The target is a TetR family transcriptional regulator C-terminal domain-containing protein from Actinomycetes.

Target sequence: MLGEGPCQGLPDGRVRGQDPIGHVQAARHYAERYRNLRQFYEAVFSALAERGELTSPIEPAALATMTIALINGLQQQWLFDRDSVNVEGAIRTFLLSIIPGLAA

Starting minibinder: MSEKEKKEIYEFVVEILKKFNNGKADEDTVDFLLDLVLIQSPPLLPDKKYIKFMIELLIKFYKKIK

Predicted starting complex, target first:
């Protein structure tokens, strides 16, 4: 059994997640920002649906969540394999499939 | 992200918004779009080509709901 892990502590003795007040405030801040982003996409997809500009029957709220997840997941894959993942191209391809009138 | 990088992205938002909005780029709209870009773009923030693509996309979408 190895005594100590490969990770070293920070010079000031703090460990990730050991600032409980800052951690709670940071989590609420990110949740609020993601809610704003999701609401933005939902409003967009709702407006496009009203105009008959979507080819997808998926509810606007679900499309918003899916779009955010897609973009985040593509960035994650790019981090692991930068030469094989075209983040811009994948986003463009997906959005064109549900919004045929979208210009680059 | 450095303050220099944030300022550079801010300037891209202003530039591109003016291009698509008849030369107009009010501060509240710029701040709103900037936050959307910043939350959605790590780790690709240093990639100027990608960031400009995201800004243009978000502005086109913003105009759909305006």
């Amino acid at each position: 059994m190895l005594g100590e892990g490969p990770c070293q502590g920070l010079p000031d003795g703090r460990v990730r997640g050991q600032d409980p007040i800052g951690h709670v405030q940071a989590a609420r801040h990110y949740a609020e920002r993601y809610r704003n982003l999701r609401q933005f996409y939902e409003a967009v997809f709702s407006a496009l649906a009203e105009r008959g500009e979507l080819t997808s029957p998926i509810e606007p709220a679900a499309l918003a969540t899916m779009t955010i997840a897609l973009i985040n997941g593509l960035q994650q894959q790019w981090l692991f394999d930068r030469d094989s993942v075209n983040v811009e191209g994948a986003i463009r391809t997906f959005l064109l499939s549900i919004i045929p009138g979208l210009a680059a | 992200m450095s303050e220099k990088e944030k300022k550079e992205i801010y300037e891209f938002v202003v530039e591109i918004l003016k291009k698509f909005n008849n030369g107009k780029a009010d501060e509240d709209t710029v701040d709103f779009l900037l936050d959307l870009v910043l939350i959605q773009s790590p780790p690709l923030l240093p990639d100027k080509k990608y960031i400009k693509f995201m800004i243009e996309l978000l502005i086109k979408f913003y105009k759909k709901i305006k």

Every structure and binding outcome here is a computed prediction, and none has been measured.

## Variant 1

Ile39Met + Pro43Phe + Tyr50Asp + Ile65Tyr alters both ends of the binder's interface. Ile39 rests on target Tyr30, Arg33 and Tyr34, Pro43 on target Trp78 and Leu79, and Ile65 on target Phe40 and Val44, while Tyr50 hydrogen-bonds to target Gln75. Predicted binding strength is far lower than for the starting design, which remains the running best. No reliable pose emerges, so contacts cannot show which substitution matters.

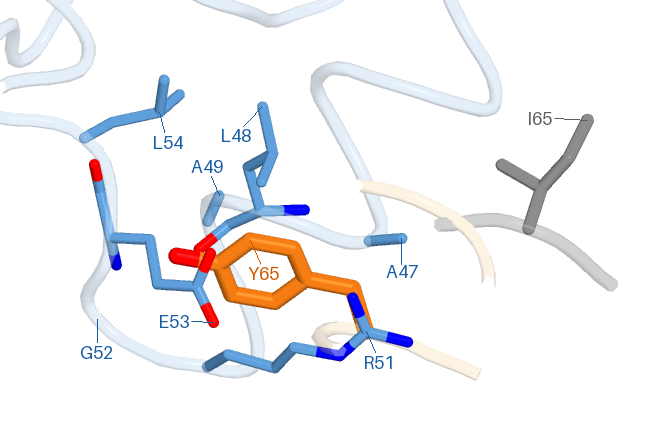
Ile65Tyr is laid onto the starting pose near target Ala47, Leu48 and Arg51, with the old side chain gray, the new orange and the target blue. The close-ups each come from a single predicted structure, whose polar contacts are dashed; the discussion ignores those that don't recur across predictions.

## Variant 2

Ile39Phe + Phe53Ala + Lys60Glu + Lys64Arg revisits binder position 39. Phe53 lies against target Glu88, Ile91 and Arg92, Lys60 grazes target Ala104, and Lys64 forms a salt bridge with target Glu53. With these substitutions, the modelled complex is much weaker. The binder shifts, and although Glu60 pairs with target Arg92, Ala53 reaches only target Glu88. Losing the ring's broad packing may outweigh the new salt bridge.

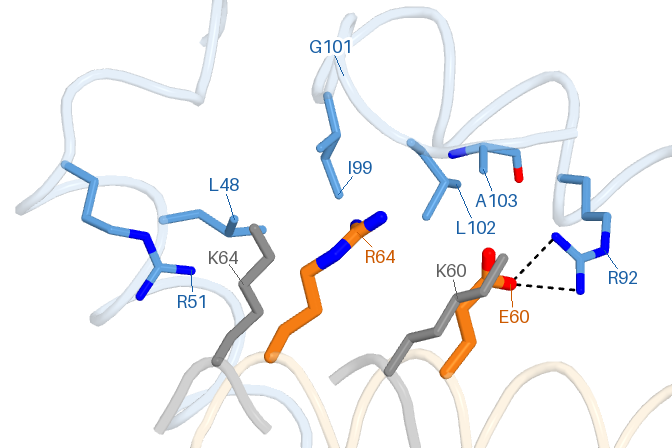
Lys64Arg and Lys60Glu appear with target Arg51, Arg92 and Leu102.

## Variant 3

Ser41Gly + Phe53Glu + Leu57Phe + Phe61Gln centers on the binder's third helix. Ser41 skims target Gln75, Phe53 and Leu57 cover target Ile91 and Leu95 respectively, and Phe61 sits among target Phe40, Tyr41, Val44, Leu95 and Ile99. Predicted affinity is far below that of the running best. The complex has no dependable structure, plausibly because polar groups are costly to bury against a greasy surface.

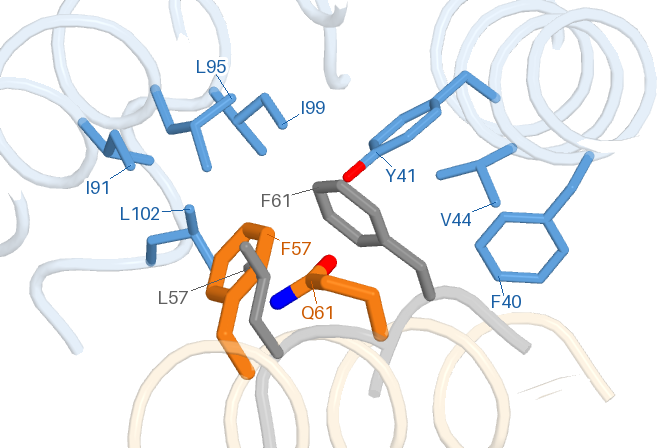
Phe61Gln and Leu57Phe are shown with target Phe40, Tyr41 and Leu95.

## Variant 4

Phe32Val + Tyr62Glu replaces two binder rings that touch target Phe40. Binding is predicted to be weaker than for the running best. Val32 makes no lasting contact, while Glu62 stays against the target's ring, where a carboxylate is probably a poorer partner than tyrosine.

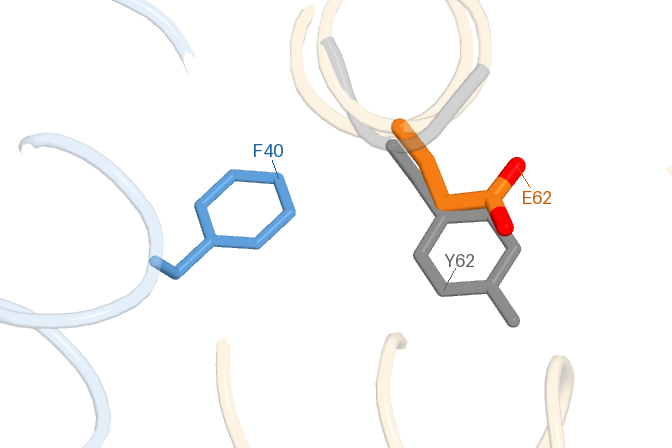
Tyr62Glu is drawn beside target Phe40.

## Variant 5

Leu36Val + Gln40Tyr changes the binder's second helix. Leu36 touches target Leu37 and Phe40, and Gln40 hydrogen-bonds to target Tyr41 and Gln75. The computed complex is much weaker. Val36 no longer reaches target Phe40, and Tyr40 loses the bond to target Tyr41. Shortened packing, an oversized ring or both could be responsible.

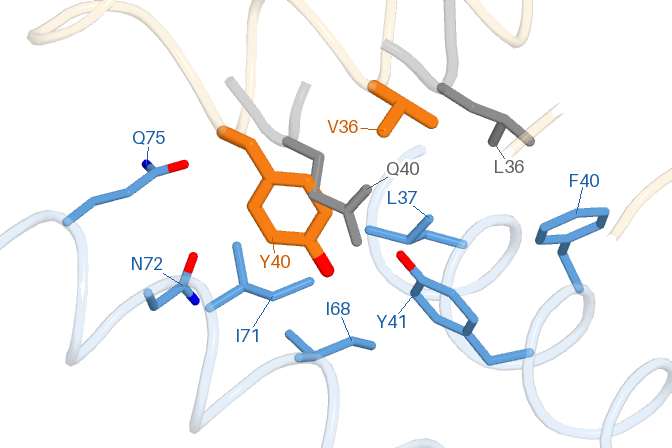
Gln40Tyr and Leu36Val appear with target Leu37, Phe40 and Tyr41.

## Variant 6

Gln40Ser + Leu44Ile + Lys60Tyr + Phe61Leu returns to binder positions 40, 60 and 61, and alters Leu44, which touches target Gln75, Trp78 and Val87. Expected affinity is about the same, and the running best stands. Ser40 and Ile44 lose packing, Leu61 retains target Phe40, Tyr41 and Val44, and Tyr60 hydrogen-bonds to the backbone of target Gly101. Gains and losses may cancel.

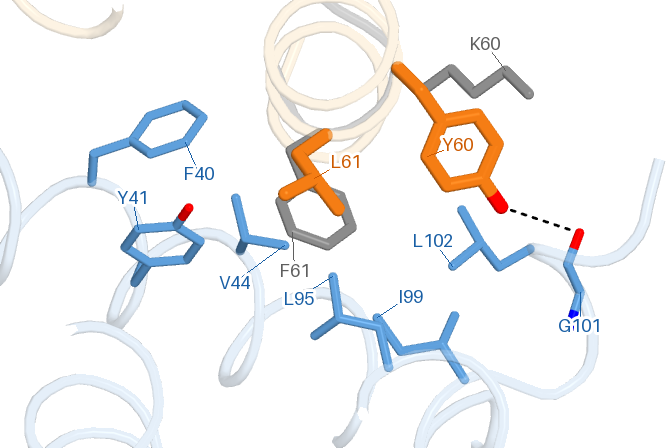
Phe61Leu and Lys60Tyr are shown with target Phe40, Val44 and Gly101.

## Variant 7

In Leu58Phe + Lys64Ile, the outgoing binder leucine touches target Phe40 and Tyr41. The lysine lies on target Leu48, near both Glu53 and the like-charged Arg51. Predicted binding strength is higher, making this the running best. Phe58 extends to target Leu37, Ile64 adds target Val44, and binder Gln40 gains a hydrogen bond to target Asn72. Fuller coverage of the hydrophobic face probably helps, though the two substitutions are not separated.

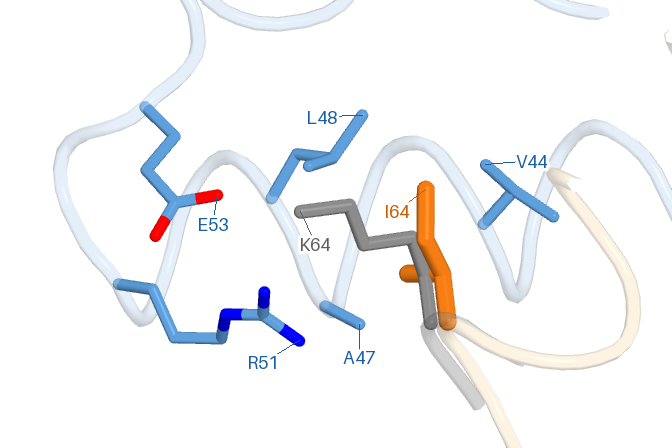
Lys64Ile is drawn with target Val44, Leu48 and Arg51.

## Variant 8

Phe12Leu + Ile59Val + Phe61Leu + Ile64Lys restores the binder's lysine and shrinks Phe61 in its hydrophobic pocket. Ile64 touches target Val44 and Leu48, whereas Phe12 and Ile59 have no steady target partners. The modelled complex is tighter, and all four substitutions carry forward. Leu61 gives up target Leu95 and Ile99, but binder Lys49 now pairs with target Glu88, Ser41 bonds to target Gln75, and Asp47 meets target Trp78. The binder may be seating better overall, and isoleucine at 64 appears dispensable.

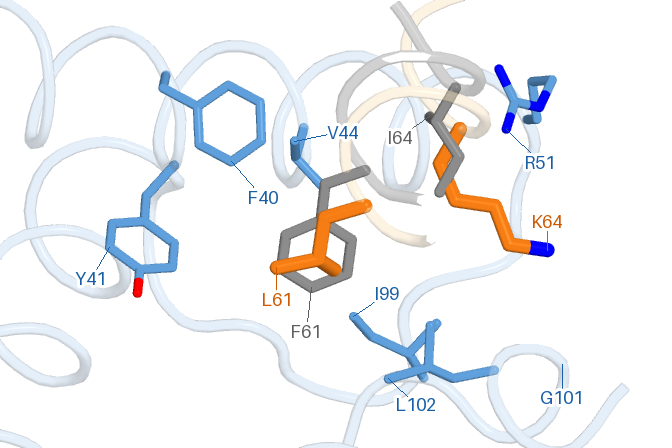
Phe61Leu and Ile64Lys appear with target Phe40, Val44 and Arg51.

## Variant 9

Gln40Val + Leu44Tyr + Met54Phe + Lys60Phe replaces the binder glutamine bonded to target Tyr41 and Asn72, and the leucine on target Gln75, Trp78 and Leu79. Met54 and Lys60 make only glancing contacts. Predicted affinity falls far below the running best's. Phe54 packs against target Ile71 and Ile91, but Val40 cannot form side-chain hydrogen bonds and Tyr44 retains only target Leu79. Added hydrophobic bulk seemingly fails to compensate.

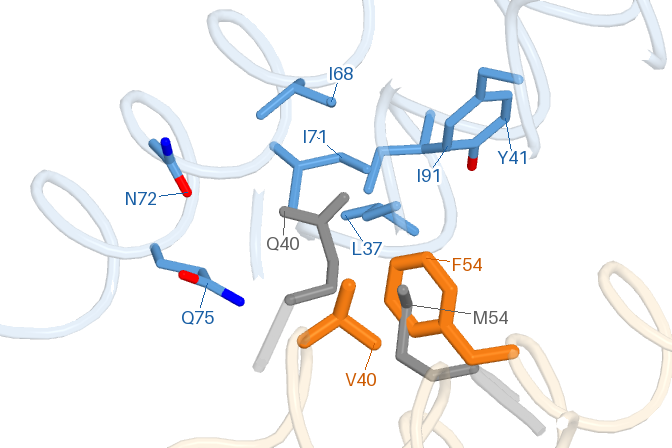
Gln40Val and Met54Phe are shown with target Tyr41, Ile71, Asn72 and Ile91.

## Variant 10

Phe32Leu + Leu57Ile + Leu61Ile + Lys64Ala changes binder residues resting on target Phe40, Leu95, Val44 and Leu48, respectively. Computed binding strength is much lower than for the running best. Ile57 keeps its partner, but the other three lose those contacts. Isoleucine branches closer to the backbone than leucine, so it may fit the pocket at 61 less well.

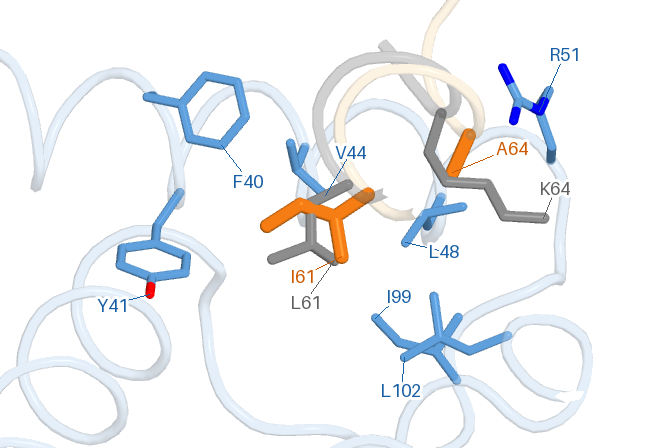
Leu61Ile and Lys64Ala are drawn with target Val44, Leu48 and Arg51.

## Variant 11

Leu36Phe + Leu44Ile + Asp47Ser + Phe58Arg alters the two binder residues sharing target Leu37 and Phe40, along with Leu44 and loop residue Asp47. Both of the latter touch target Trp78, and Asp47 also pairs with target Arg82. The predicted complex is far weaker. Ile44 and Ser47 leave the tryptophan, and Arg58 scarcely reaches the target's aromatic rings. Since Ile44 was tolerated in variant 6, a charge at hydrophobic position 58 is a likelier cause.

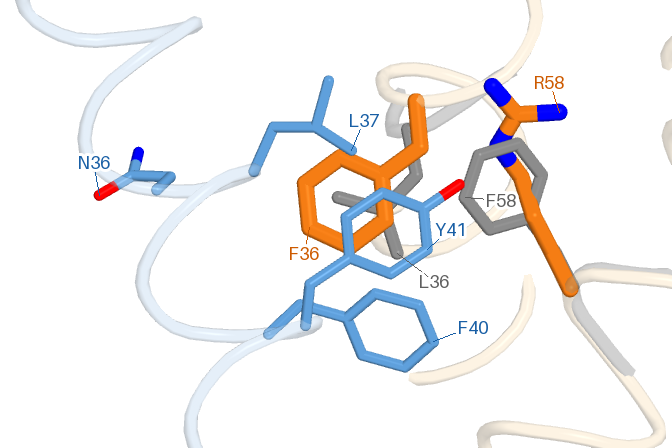
Leu36Phe and Phe58Arg appear with target Leu37, Phe40 and Tyr41.

## Variant 12

Asp35Gly + Leu36Ser + Ile39Gln + Phe58Val replaces the binder aspartate paired with target Arg33 and three side chains surrounding target Leu37. Expected affinity is much lower than the running best's. The salt bridge disappears, Ser36 only brushes target Leu37, Gln39 leaves target Tyr30 and Tyr34, and Val58 keeps only target Phe40. These smaller or more polar residues probably leave the patch poorly covered.

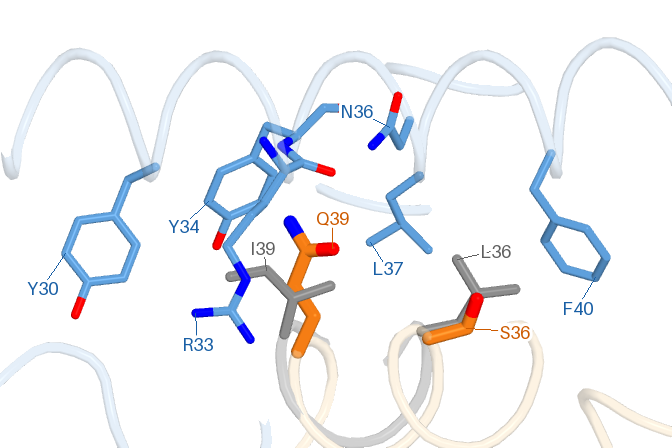
Ile39Gln and Leu36Ser are shown with target Arg33, Tyr34 and Leu37.

## Variant 13

Lys49Met + Phe53Arg changes two binder neighbors of target Glu88: the lysine forms a salt bridge with it, and the ring also covers target Ile91 and Arg92. Binding is predicted to be far weaker than for the running best. Met49 loses contact, while Arg53 takes over the salt bridge but abandons the other two residues. As in variant 2, charge pairing seems a poor replacement for the ring.

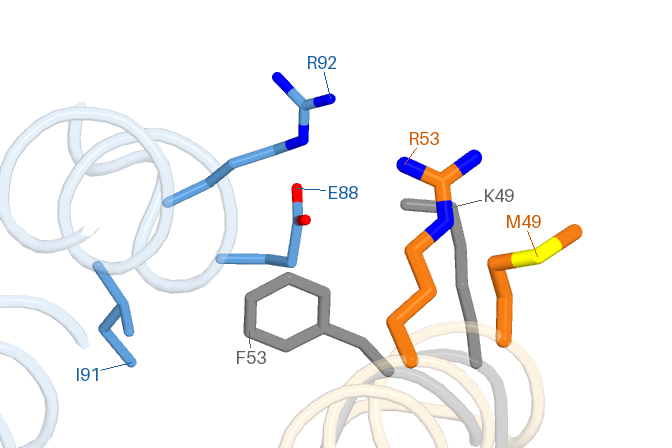
Phe53Arg and Lys49Met are drawn with target Glu88, Ile91 and Arg92.

## Variant 14

Phe53Tyr + Leu57Glu + Phe58Met + Leu61Ile alters the binder's hydrophobic stripe over target Ile91, Leu95, Phe40 and Tyr41. The modelled complex is much weaker. No trustworthy pose is available to explain this, although glutamate facing target Leu95 is a plausible liability.

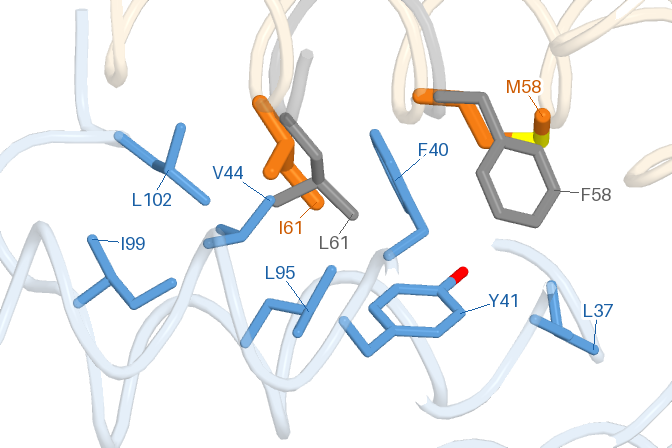
Leu61Ile and Phe58Met appear with target Phe40, Tyr41 and Val44.

## Variant 15

Ile39Phe + Pro42Glu + Asp47Asn + Ile65Leu spans the binder's interface. Ile39 touches target Tyr30, Arg33, Tyr34 and Leu37, and Pro42 has no steady partner. Asp47 meets target Trp78 and Arg82, and Ile65 covers target Phe40, Ala43 and Val44. Predicted affinity is higher, and this becomes the running best. Phe39 and Leu65 keep the same partners, Glu42 hydrogen-bonds to target Tyr30, and Asn47 loses the salt bridge. The new bond and aromatic packing may both help. Phe39 also appeared in variant 2, so it cannot guarantee improvement.

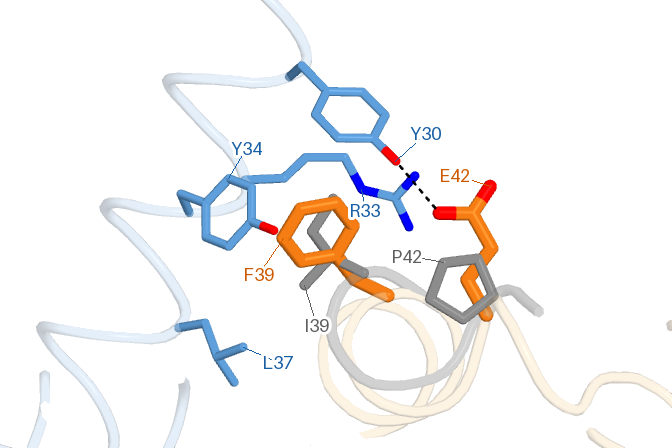
Ile39Phe and Pro42Glu are shown with target Tyr30, Arg33 and Tyr34.

## Variant 16

Asp35Ala + Glu42Arg + Lys49Arg + Leu61Val replaces the binder's polar links to target Arg33, Tyr30 and Glu88, and shortens the pocket leucine. Computed binding strength is below the running best's. Arg49 keeps its salt bridge and Arg42 bonds to target Tyr34 instead, but Ala35 loses contact and Val61 misses target Tyr41. Either loss could contribute.

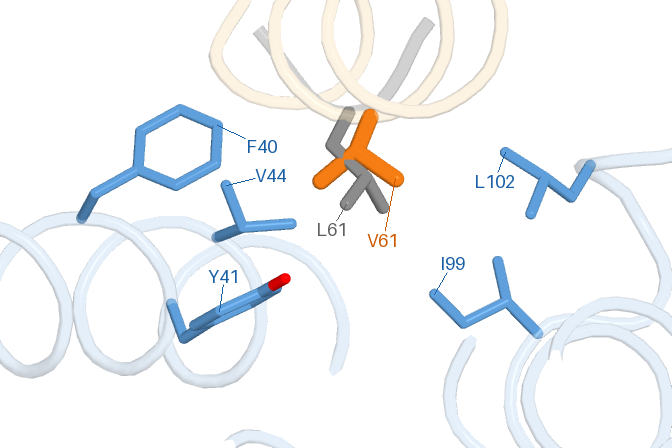
Leu61Val is drawn with target Phe40, Tyr41 and Val44.

## Variant 17

Ser41Thr + Pro43Leu + Lys49Asn + Leu61Ala changes two binder residues that skim target Gln75, the lysine paired with target Glu88, and the pocket leucine. The predicted complex is far weaker. Thr41 and Leu43 remain marginal, Asn49 has no partner, and Ala61 loses target Tyr41 and Leu102. An underfilled pocket and a missing salt bridge are the likely costs.

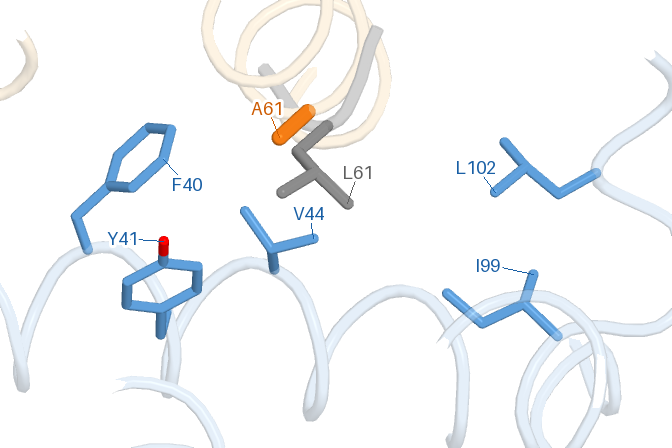
Leu61Ala appears with target Phe40, Tyr41 and Leu102.

## Variant 18

Phe32Ser + Lys60Gln replaces a binder ring on target Phe40 and a lysine grazing target Leu102, Ala103 and Ala104. Expected affinity is about level with the running best, which is retained. Ser32 loses contact and Gln60 stays peripheral. The ring at 32 thus seems dispensable, suggesting that other substitutions drove the declines in variants 4 and 10.

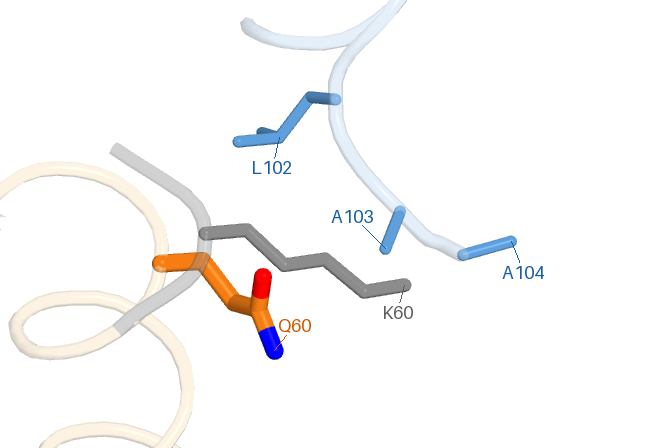
Lys60Gln is shown with target Leu102, Ala103 and Ala104.

## What the target favors

Variant 15 is the overall best, predicted to bind far more strongly than the starting design.

Final minibinder: MSEKEKKEIYELVVEILKKFNNGKADEDTVDFLLDLVLFQSEPLLPNKKYIKFMIELFVKLYKKLK

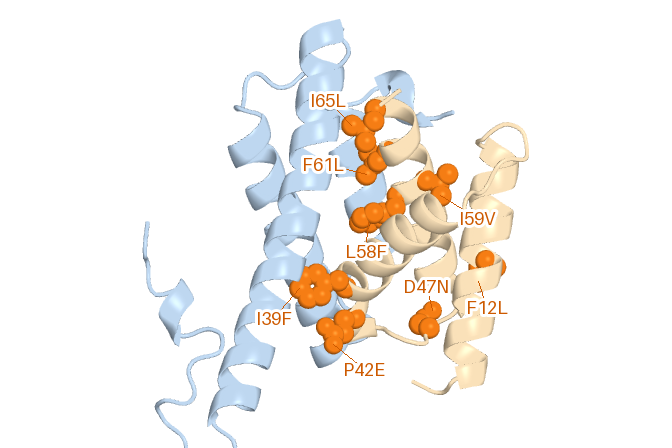
The final complex shows the target in pale blue, the binder in pale orange and the substituted side chains as orange spheres.

Because substitutions came in groups, individual preferences are inferences. The predictions favor a hydrophobic surface over target Leu37, Phe40, Tyr41 and Val44, supplied by binder Leu36, Phe58, Leu61, Tyr62 and Leu65. Binder Phe53 and Leu57 extend it over target Ile91 and Leu95, while Phe39 covers target Tyr30 and Tyr34, and Leu44 covers target Trp78.

Polar binder residues complete the fit: Asp35 pairs with target Arg33 and Lys49 with target Glu88, while Glu42 bonds to target Tyr30, Gln40 to target Tyr41 and Asn72, and Tyr50 to target Gln75. Binder positions 32 and 60 appear more forgiving.

The predictions disfavor charges at binder positions 53, 57, 58 and 62, loss of the ring at 53, valine or tyrosine at 40, and polar, very small or beta-branched side chains at 61.